What makes a better minibinder for Utp24

The target was the 30S processome protein Utp24 from a Candidatus Bathyarchaeota archaeon.

Target sequence: MFLSLPLNKVDLLWKRLVKKVLVDSNFLFLPVSRGINIFSEVERLLNSKAEFIVLTPVFDEIKRLTLKTKKLKLRKNAIFALNLAEKLTRMDFESYGRTVDDCLVEAALKYGFIVATGDMKLRKKLRSLGVPVIYPRKSGKYLVLEGYVD

Starting binder sequence: SMGEENAMFKESREMLMVFFALLEKGKSYKNAMKVFKKQYKAYLKKLKEEGNKEIVKEFKSFYKKMKREIKEFVKEHYGPEFLNKPDQKSQ

A model of the two together, with the target as the first chain:
Amino acid sequence: MFLSLPLNKVDLLWKRLVKKVLVDSNFLFLPVSRGINIFSEVERLLNSKAEFIVLTPVFDEIKRLTLKTKKLKLRKNAIFALNLAEKLTRMDFESYGRTVDDCLVEAALKYGFIVATGDMKLRKKLRSLGVPVIYPRKSGKYLVLEGYVD
Amino acid sequence: SMGEENAMFKESREMLMVFFALLEKGKSYKNAMKVFKKQYKAYLKKLKEEGNKEIVKEFKSFYKKMKREIKEFVKEHYGPEFLNKPDQKSQ
């Protein structure tokens, strides 16, 4: 079957079926910190299956929290977030001295990702650049989508 | 789990690969969809045997979305009349 693999058509159709969502580190803490079922809530908001992507700089940030945090509860939360991150699609992204937030912005613009974040500053920056953002409300257990998703 | 969802995505992409490969070999939309449905039923049976009711529900829902999107994609790229064309003779 290798002679007739229609990869271009499959890839075009796949983009209609599965949305790509870039997550930052604080978003992955929401299940333990706020009791939010982040994966099902994102898919509900998008009315679509989602592929969740974690950039290597974000993964490393979570890993550092598991090593540096001295309070037991906070360390357990960071370990939970790391375990979630390990199950997601990893994307290597060169940081070269850039902040994690800068990497998220650049990746979202380059690849057209939706970004899921709990950080208000990052949300406002992404929205000013036309990037759709998923974020938690200040209270309650559900998420909000801001921006256009085709 | 994410591991089960990733496996579902991999299987679904393989099913789409086969569908469009059959169209390129001259099979009709209807006959390619028969193969697509057969692959769906086989994988669904495998998922039921594994006992995770949530992934079974997810795959059923995703299959319905795949069928809808395949139909729209075929109408868009092959024309709406293609939905009723018979198999082509081999060239």

Every structure here was modeled, and every verdict on binding is a prediction drawn from a computed interface score, with nothing measured.

Step 1. The binder mutations R13E/A21F left predicted binding about where it had been. Both sat in helix 1. Arg13 had formed a salt bridge with the target's Asp11 and lain against its Trp14. Glutamate kept the tryptophan contact but put a negative charge beside the aspartate. Meanwhile, Ala21 had only grazed the target's Pro6, whereas phenylalanine covered both Pro6 and Leu3. Better packing may have offset worse electrostatics, or neither may have mattered much. The starting design remained the parent sequence, the best design so far and the basis for the next mutation.

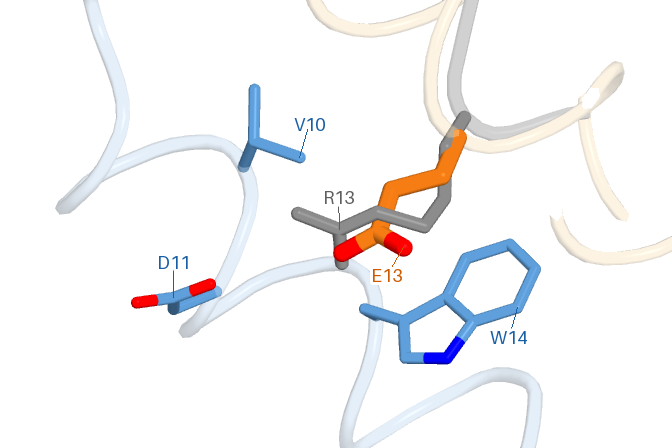
R13E beside the target's Val10, Asp11 and Trp14, with the old side chain in gray, the new one in orange and target residues in blue. Throughout, dashed lines are the polar contacts of just the one model drawn; the text follows the consensus of the predictions, so the two can differ.

Step 2. M2N was neither superior nor inferior by the score. At the beginning of helix 1, Met2 had rested against the target's Lys87, and asparagine did the same. A shorter, polar side chain thus served equally well, suggesting that methionine's hydrophobic length had been put to little use. The parent sequence was kept.

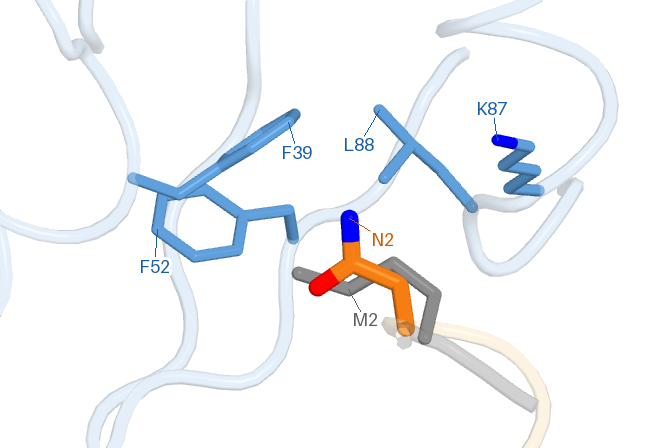
M2N with the target's Phe39, Phe52, Lys87 and Leu88.

Step 3. With F9N, the binder was predicted to bind about as tightly as before. Phe9, in helix 1, had touched the target's Trp14, Val18 and Lys49. Asparagine stayed against Trp14, lost Val18 and made a hydrogen bond to Lys49. That bond may have compensated for the lost packing, but the position did not appear to need an aromatic ring. The mutation was set aside.

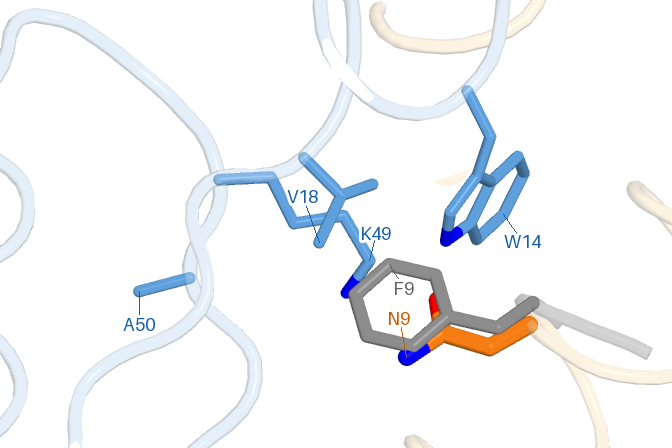
F9N with the target's Trp14, Val18, Lys49 and Ala50.

Step 4. E24I made no real difference to the score. Farther along helix 1, Glu24 had paired with the target's Lys9, and isoleucine gave up this salt bridge to lean on the target's Pro6. The binder's Tyr78 also lost its hydrogen bond to that lysine, while its Asn6 gained one to the backbone of the target's Lys87. Surface salt bridges compete with water and often contribute little, which may explain the even trade. The parent sequence stood.

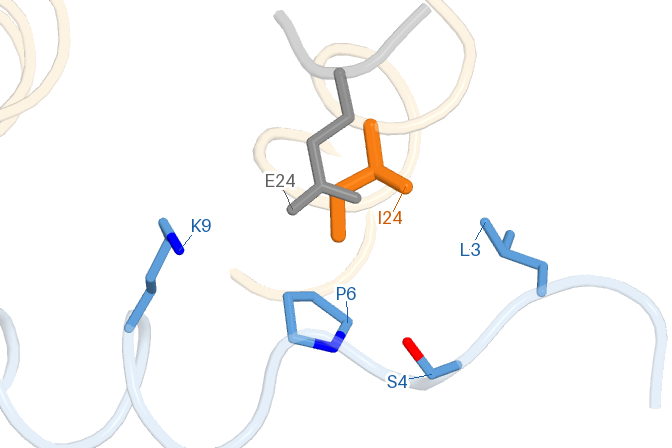
E24I near the target's Leu3, Ser4, Pro6 and Lys9.

Step 5. The pair K65N/F73W, both in helix 3, scored level with the parent sequence and was not retained. Lys65 had donated a hydrogen bond to the backbone of the target's Asn47, but the shorter asparagine merely brushed the target's Leu17. Phe73 had fitted against the target's Lys9, Leu12, Leu13 and Arg16, and tryptophan kept only Lys9 and Leu13. The binder's Glu69 picked up a contact with that leucine, perhaps making good some of the loss.

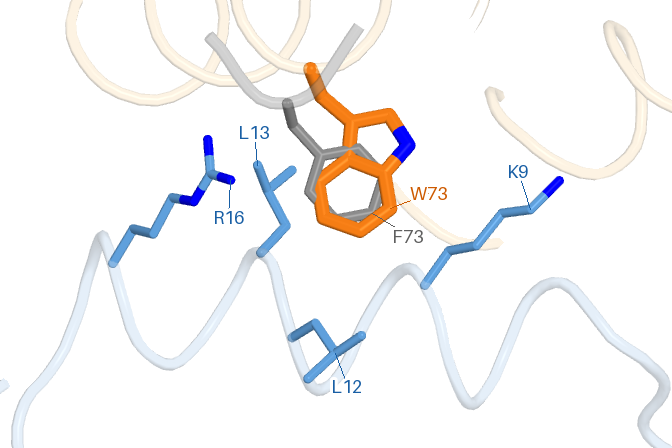
F73W against the target's Lys9, Leu12, Leu13 and Arg16.

Step 6. Predicted binding was essentially unchanged by F20R. In helix 1, Phe20 had covered the target's Pro6, Lys9 and Leu13. Arginine lay instead along the target's Leu5 and Val10 and hydrogen-bonded to the Leu5 backbone, while the bond from the binder's Tyr78 to the target's Lys9 disappeared. Arginine has a nonpolar stem and a polar tip, so it plausibly replaced one set of contacts with another of similar worth. It was not carried forward.

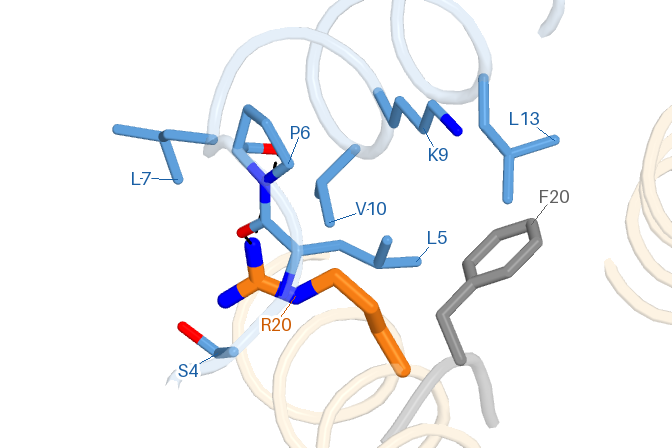
F20R with target residues including Leu5, Pro6, Lys9, Val10 and Leu13.

Step 7. L16Q also finished about even by the score. Leu16, in the middle of helix 1, had nestled among the target's Val10, Leu13 and Trp14, and glutamine reached the same residues. On helix 3, the binder's Lys65 and Ile70 gained contacts with the target's Leu17 and Leu13, respectively. An amide would ordinarily suit such a hydrophobic patch less well, so filling the space may have counted for more than polarity. The parent sequence kept its leucine.

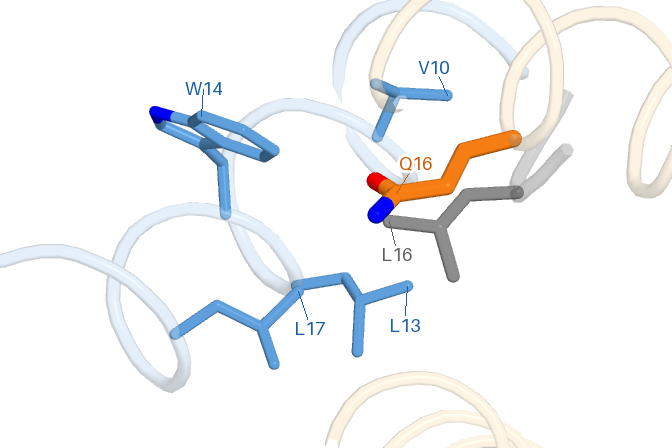
L16Q among the target's Val10, Leu13, Trp14 and Leu17.

Step 8. F73W, this time alone, was predicted to bind neither more tightly nor more weakly. The larger ring again held the target's Lys9 and Leu13 while letting go of Leu12 and Arg16. The binder's Glu69 now touched the target's Leu13 and formed a salt bridge with Arg16. Extra aromatic bulk seemed only to redistribute the contacts, and the parent sequence stayed as it was.

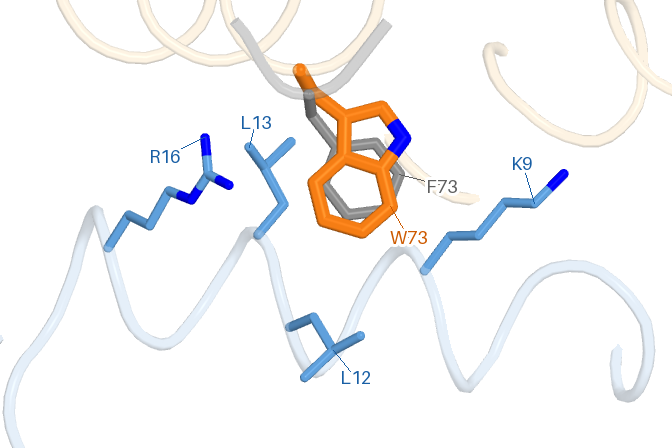
F73W, as a single mutation, with the target's Lys9, Leu12, Leu13 and Arg16.

Step 9. M2I/F20M was predicted to bind more tightly, and it became the new parent sequence. Where Met2 had touched only the target's Lys87, isoleucine also reached Phe39, Phe52 and Leu88, a hydrophobic cluster well suited to a branched aliphatic side chain. Met20 kept the old phenylalanine's contacts with the target's Pro6 and Lys9 and exchanged Leu13 for Val10. The binder's Asn6 also bonded to the target's Lys87 backbone, and its Phe9 extended to the target's Ala50 and Glu51. Closer seating of the start of helix 1 was a plausible cause, but neither mutation was tested alone, so the credit belonged to the pair. The bond from the binder's Lys65 to the target's Asn47 was absent, as in most earlier variants, and appeared dispensable.

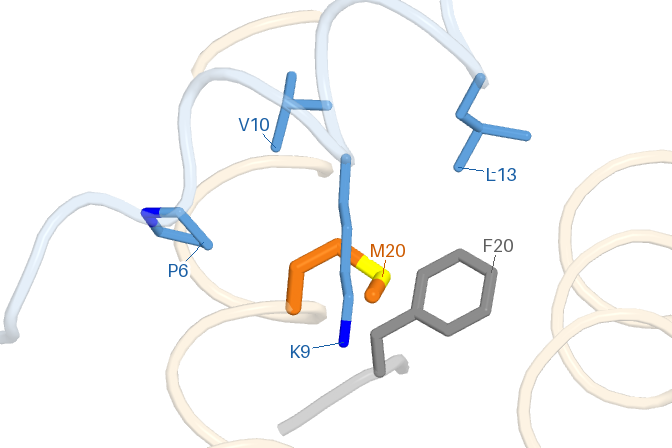
F20M with the target's Pro6, Lys9, Val10 and Leu13.

Step 10. F9L proved superior by the score and was carried forward. In the parent sequence, Phe9 had spread across the target's Trp14, Val18, Lys49, Ala50 and Glu51. Leucine touched only Trp14 and Val18, so added contacts could not explain the gain. Perhaps a compact hydrophobic side chain fitted those nonpolar partners more comfortably. That would be consistent with step 3, where asparagine was small but polar and gained nothing, although it was tried in a different background.

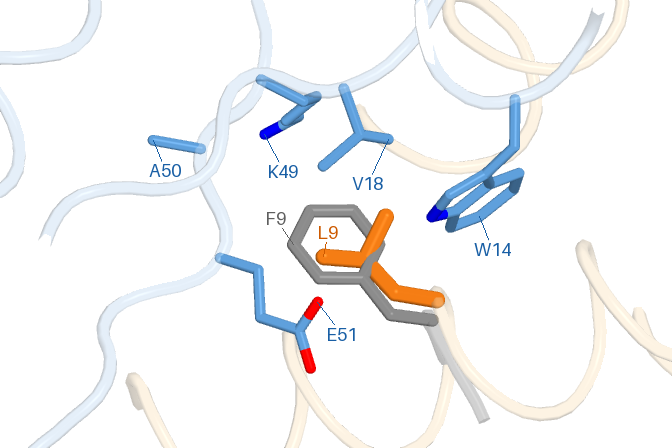
F9L with the target's Trp14, Val18, Lys49, Ala50 and Glu51.

Step 11. R13Y brought no appreciable change in predicted binding. Like the arginine it replaced, tyrosine lay against the target's Val10 and Trp14, and it offered Asp11 a hydrogen bond in place of the salt bridge. Together with step 1, this suggested that a positive charge was optional here. Every side chain tried had kept the Trp14 contact. Arg13 stayed in the parent sequence.

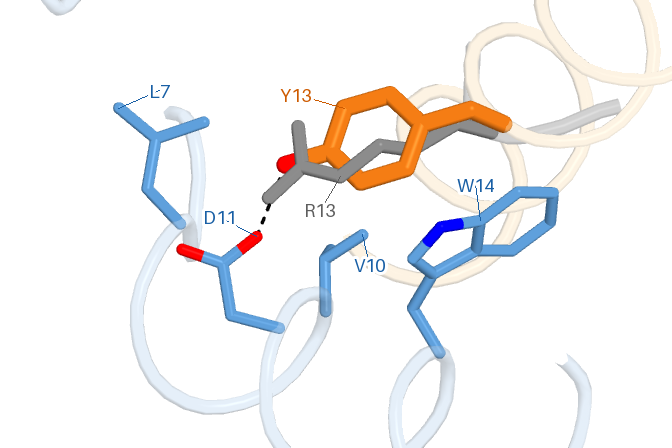
R13Y beside the target's Leu7, Val10, Asp11 and Trp14.

Step 12. The score hardly moved with E24H. By now the binder's Glu24 only skimmed the target's Pro6 and Lys9, and histidine settled against Pro6. As with isoleucine earlier, covering the proline earned nothing, probably because this position lay at the rim of the interface. The mutation was dropped.

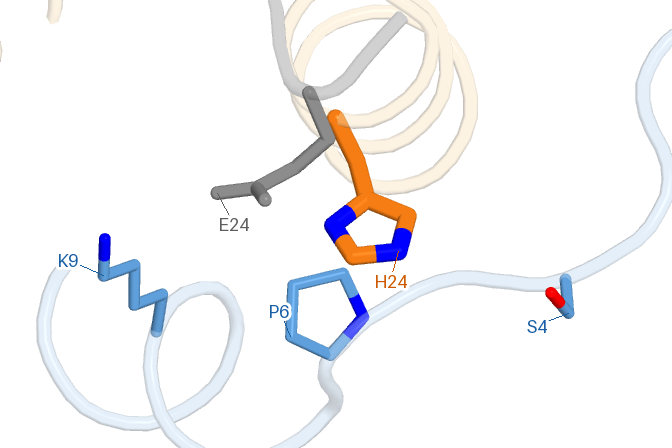
E24H near the target's Ser4, Pro6 and Lys9.

Step 13. M20E/I70V was predicted to bind about as well as the parent sequence, which it did not replace. Glutamate lost methionine's contact with the target's Pro6, stayed against Lys9 and Val10, and added a salt bridge to Lys9. In helix 3, Ile70 and its valine replacement were both only just within reach of the target's Leu13. The charge pair may have balanced the lost packing, though the effects of the two mutations were not separated.

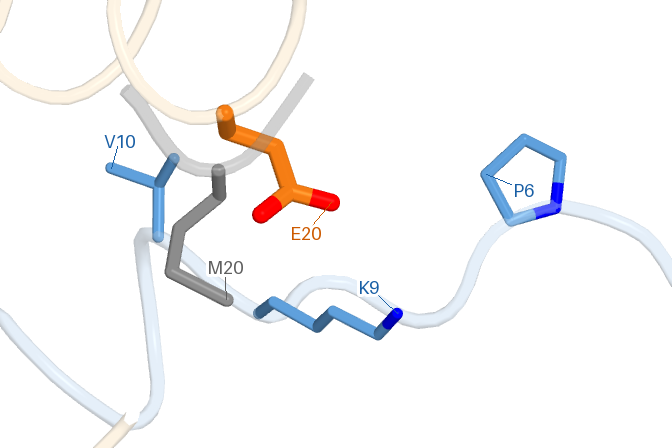
M20E with the target's Pro6, Lys9 and Val10.

Step 14. G3D/E24H came out as a tie by the score. Gly3, near the binder's N-terminus, had scarcely met the target's Lys87, and aspartate formed a salt bridge with it. His24 again rested on the target's Pro6. However, the binder's Ile2 lost touch with the target's Phe52. Since E24H alone had been neutral, the new salt bridge seemed either to be worth little or to be offset by that loss. Neither mutation was kept.

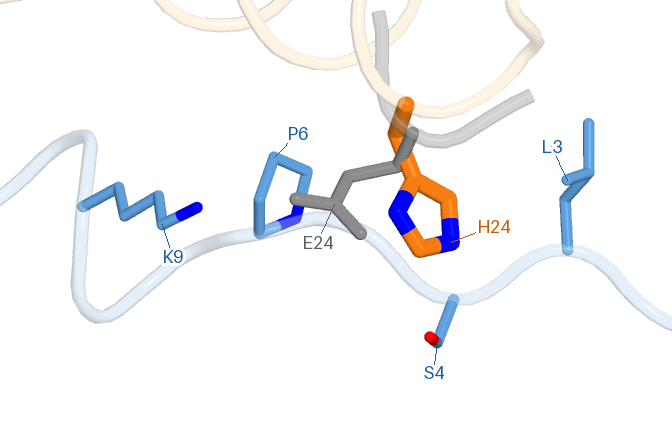
E24H with the target's Leu3, Ser4, Pro6 and Lys9.

Step 15. For H77E, predicted binding held steady. His77, late in helix 3, had made only glancing contact with the target's Leu12 and Arg16, and glutamate came just as loosely to Lys9. A negative charge might have suited these basic neighbors, but no salt bridge formed. The parent sequence was unchanged.

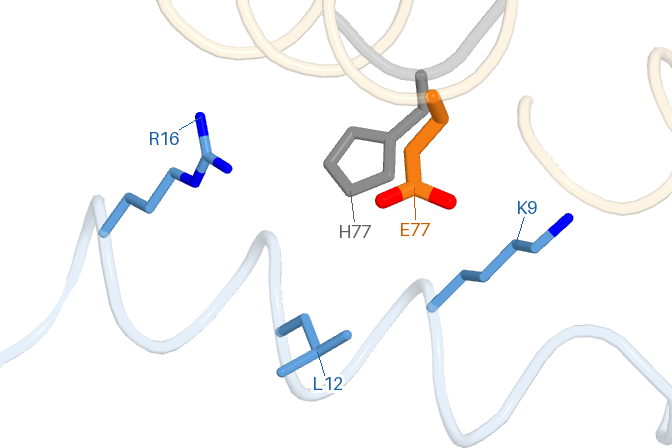
H77E near the target's Lys9, Leu12 and Arg16.

Step 16. With N6T, the binder was predicted to bind more tightly, and the mutation was adopted. Asn6, in helix 1, had hydrogen-bonded to the backbone of the target's Lys87. Threonine preserved that bond and also pressed against the target's Leu88. Its hydroxyl and methyl groups probably let it serve a polar and a nonpolar partner at once. Nearby, the binder's Leu9 gained contact with the target's Glu51, and its Glu5 no longer sat close to the like-charged Glu43 of the target, which may also have helped.

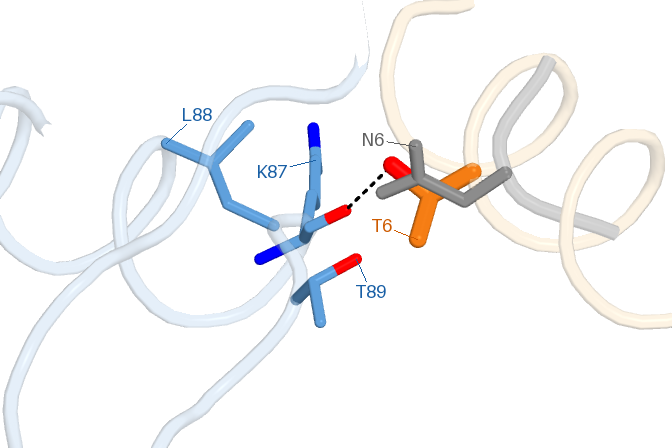
N6T with the target's Lys87, Leu88 and Thr89.

The best design overall carried M2I/N6T/F9L/F20M, all in helix 1. It was far superior to the starting design by the score, and its interface was predicted with confidence.

Final binder sequence: SIGEETAMLKESREMLMVFMALLEKGKSYKNAMKVFKKQYKAYLKKLKEEGNKEIVKEFKSFYKKMKREIKEFVKEHYGPEFLNKPDQKSQ

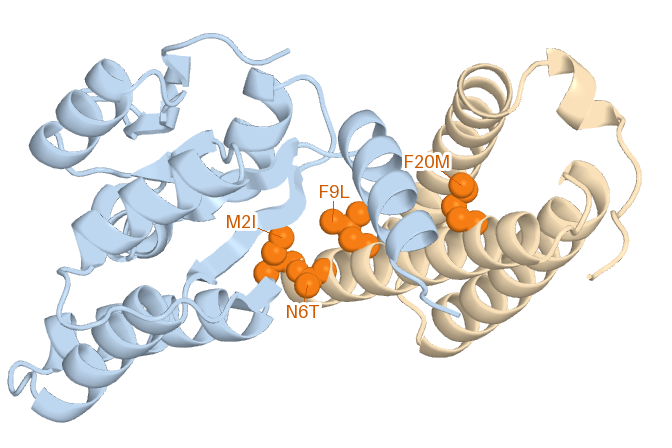
The whole final complex, with the target in pale blue, the binder in pale orange and the side chains that differ from the start as orange spheres.

For this target, the predictions favored compact side chains along the start of the binder's helix 1. At position 2 that meant a branched hydrophobe reaching the target's Phe39, Phe52 and Leu88, although isoleucine's gain came jointly with Met20. Position 6 did best with threonine, which could bond to the target's Lys87 backbone while touching Leu88. Position 9 did best with leucine against the target's Trp14.

The rest of the modeled interface centered on the target's helix from Leu5 to Leu17. The binder's Ser12, Arg13, Leu16, Met17 and Met20 lined it from one side, and Phe62, Met66 and Phe73 from the other, largely through nonpolar packing. Around them, the binder's Glu5 and Glu58 paired with the target's Lys49, Glu76 paired with its Arg16, and Tyr78 bonded to its Lys9. Many of these positions were never mutated, so their importance was inferred from the structures alone, while positions 13, 16, 20 and 24 tolerated quite different chemistry.

No mutation was clearly inferior, so what to avoid was mainly unrewarded change: a larger ring at position 73, more packing at position 24, or extra acidic side chains near the target's lysines. The predictions favored a well-fitted side chain over one that simply touched more of the target.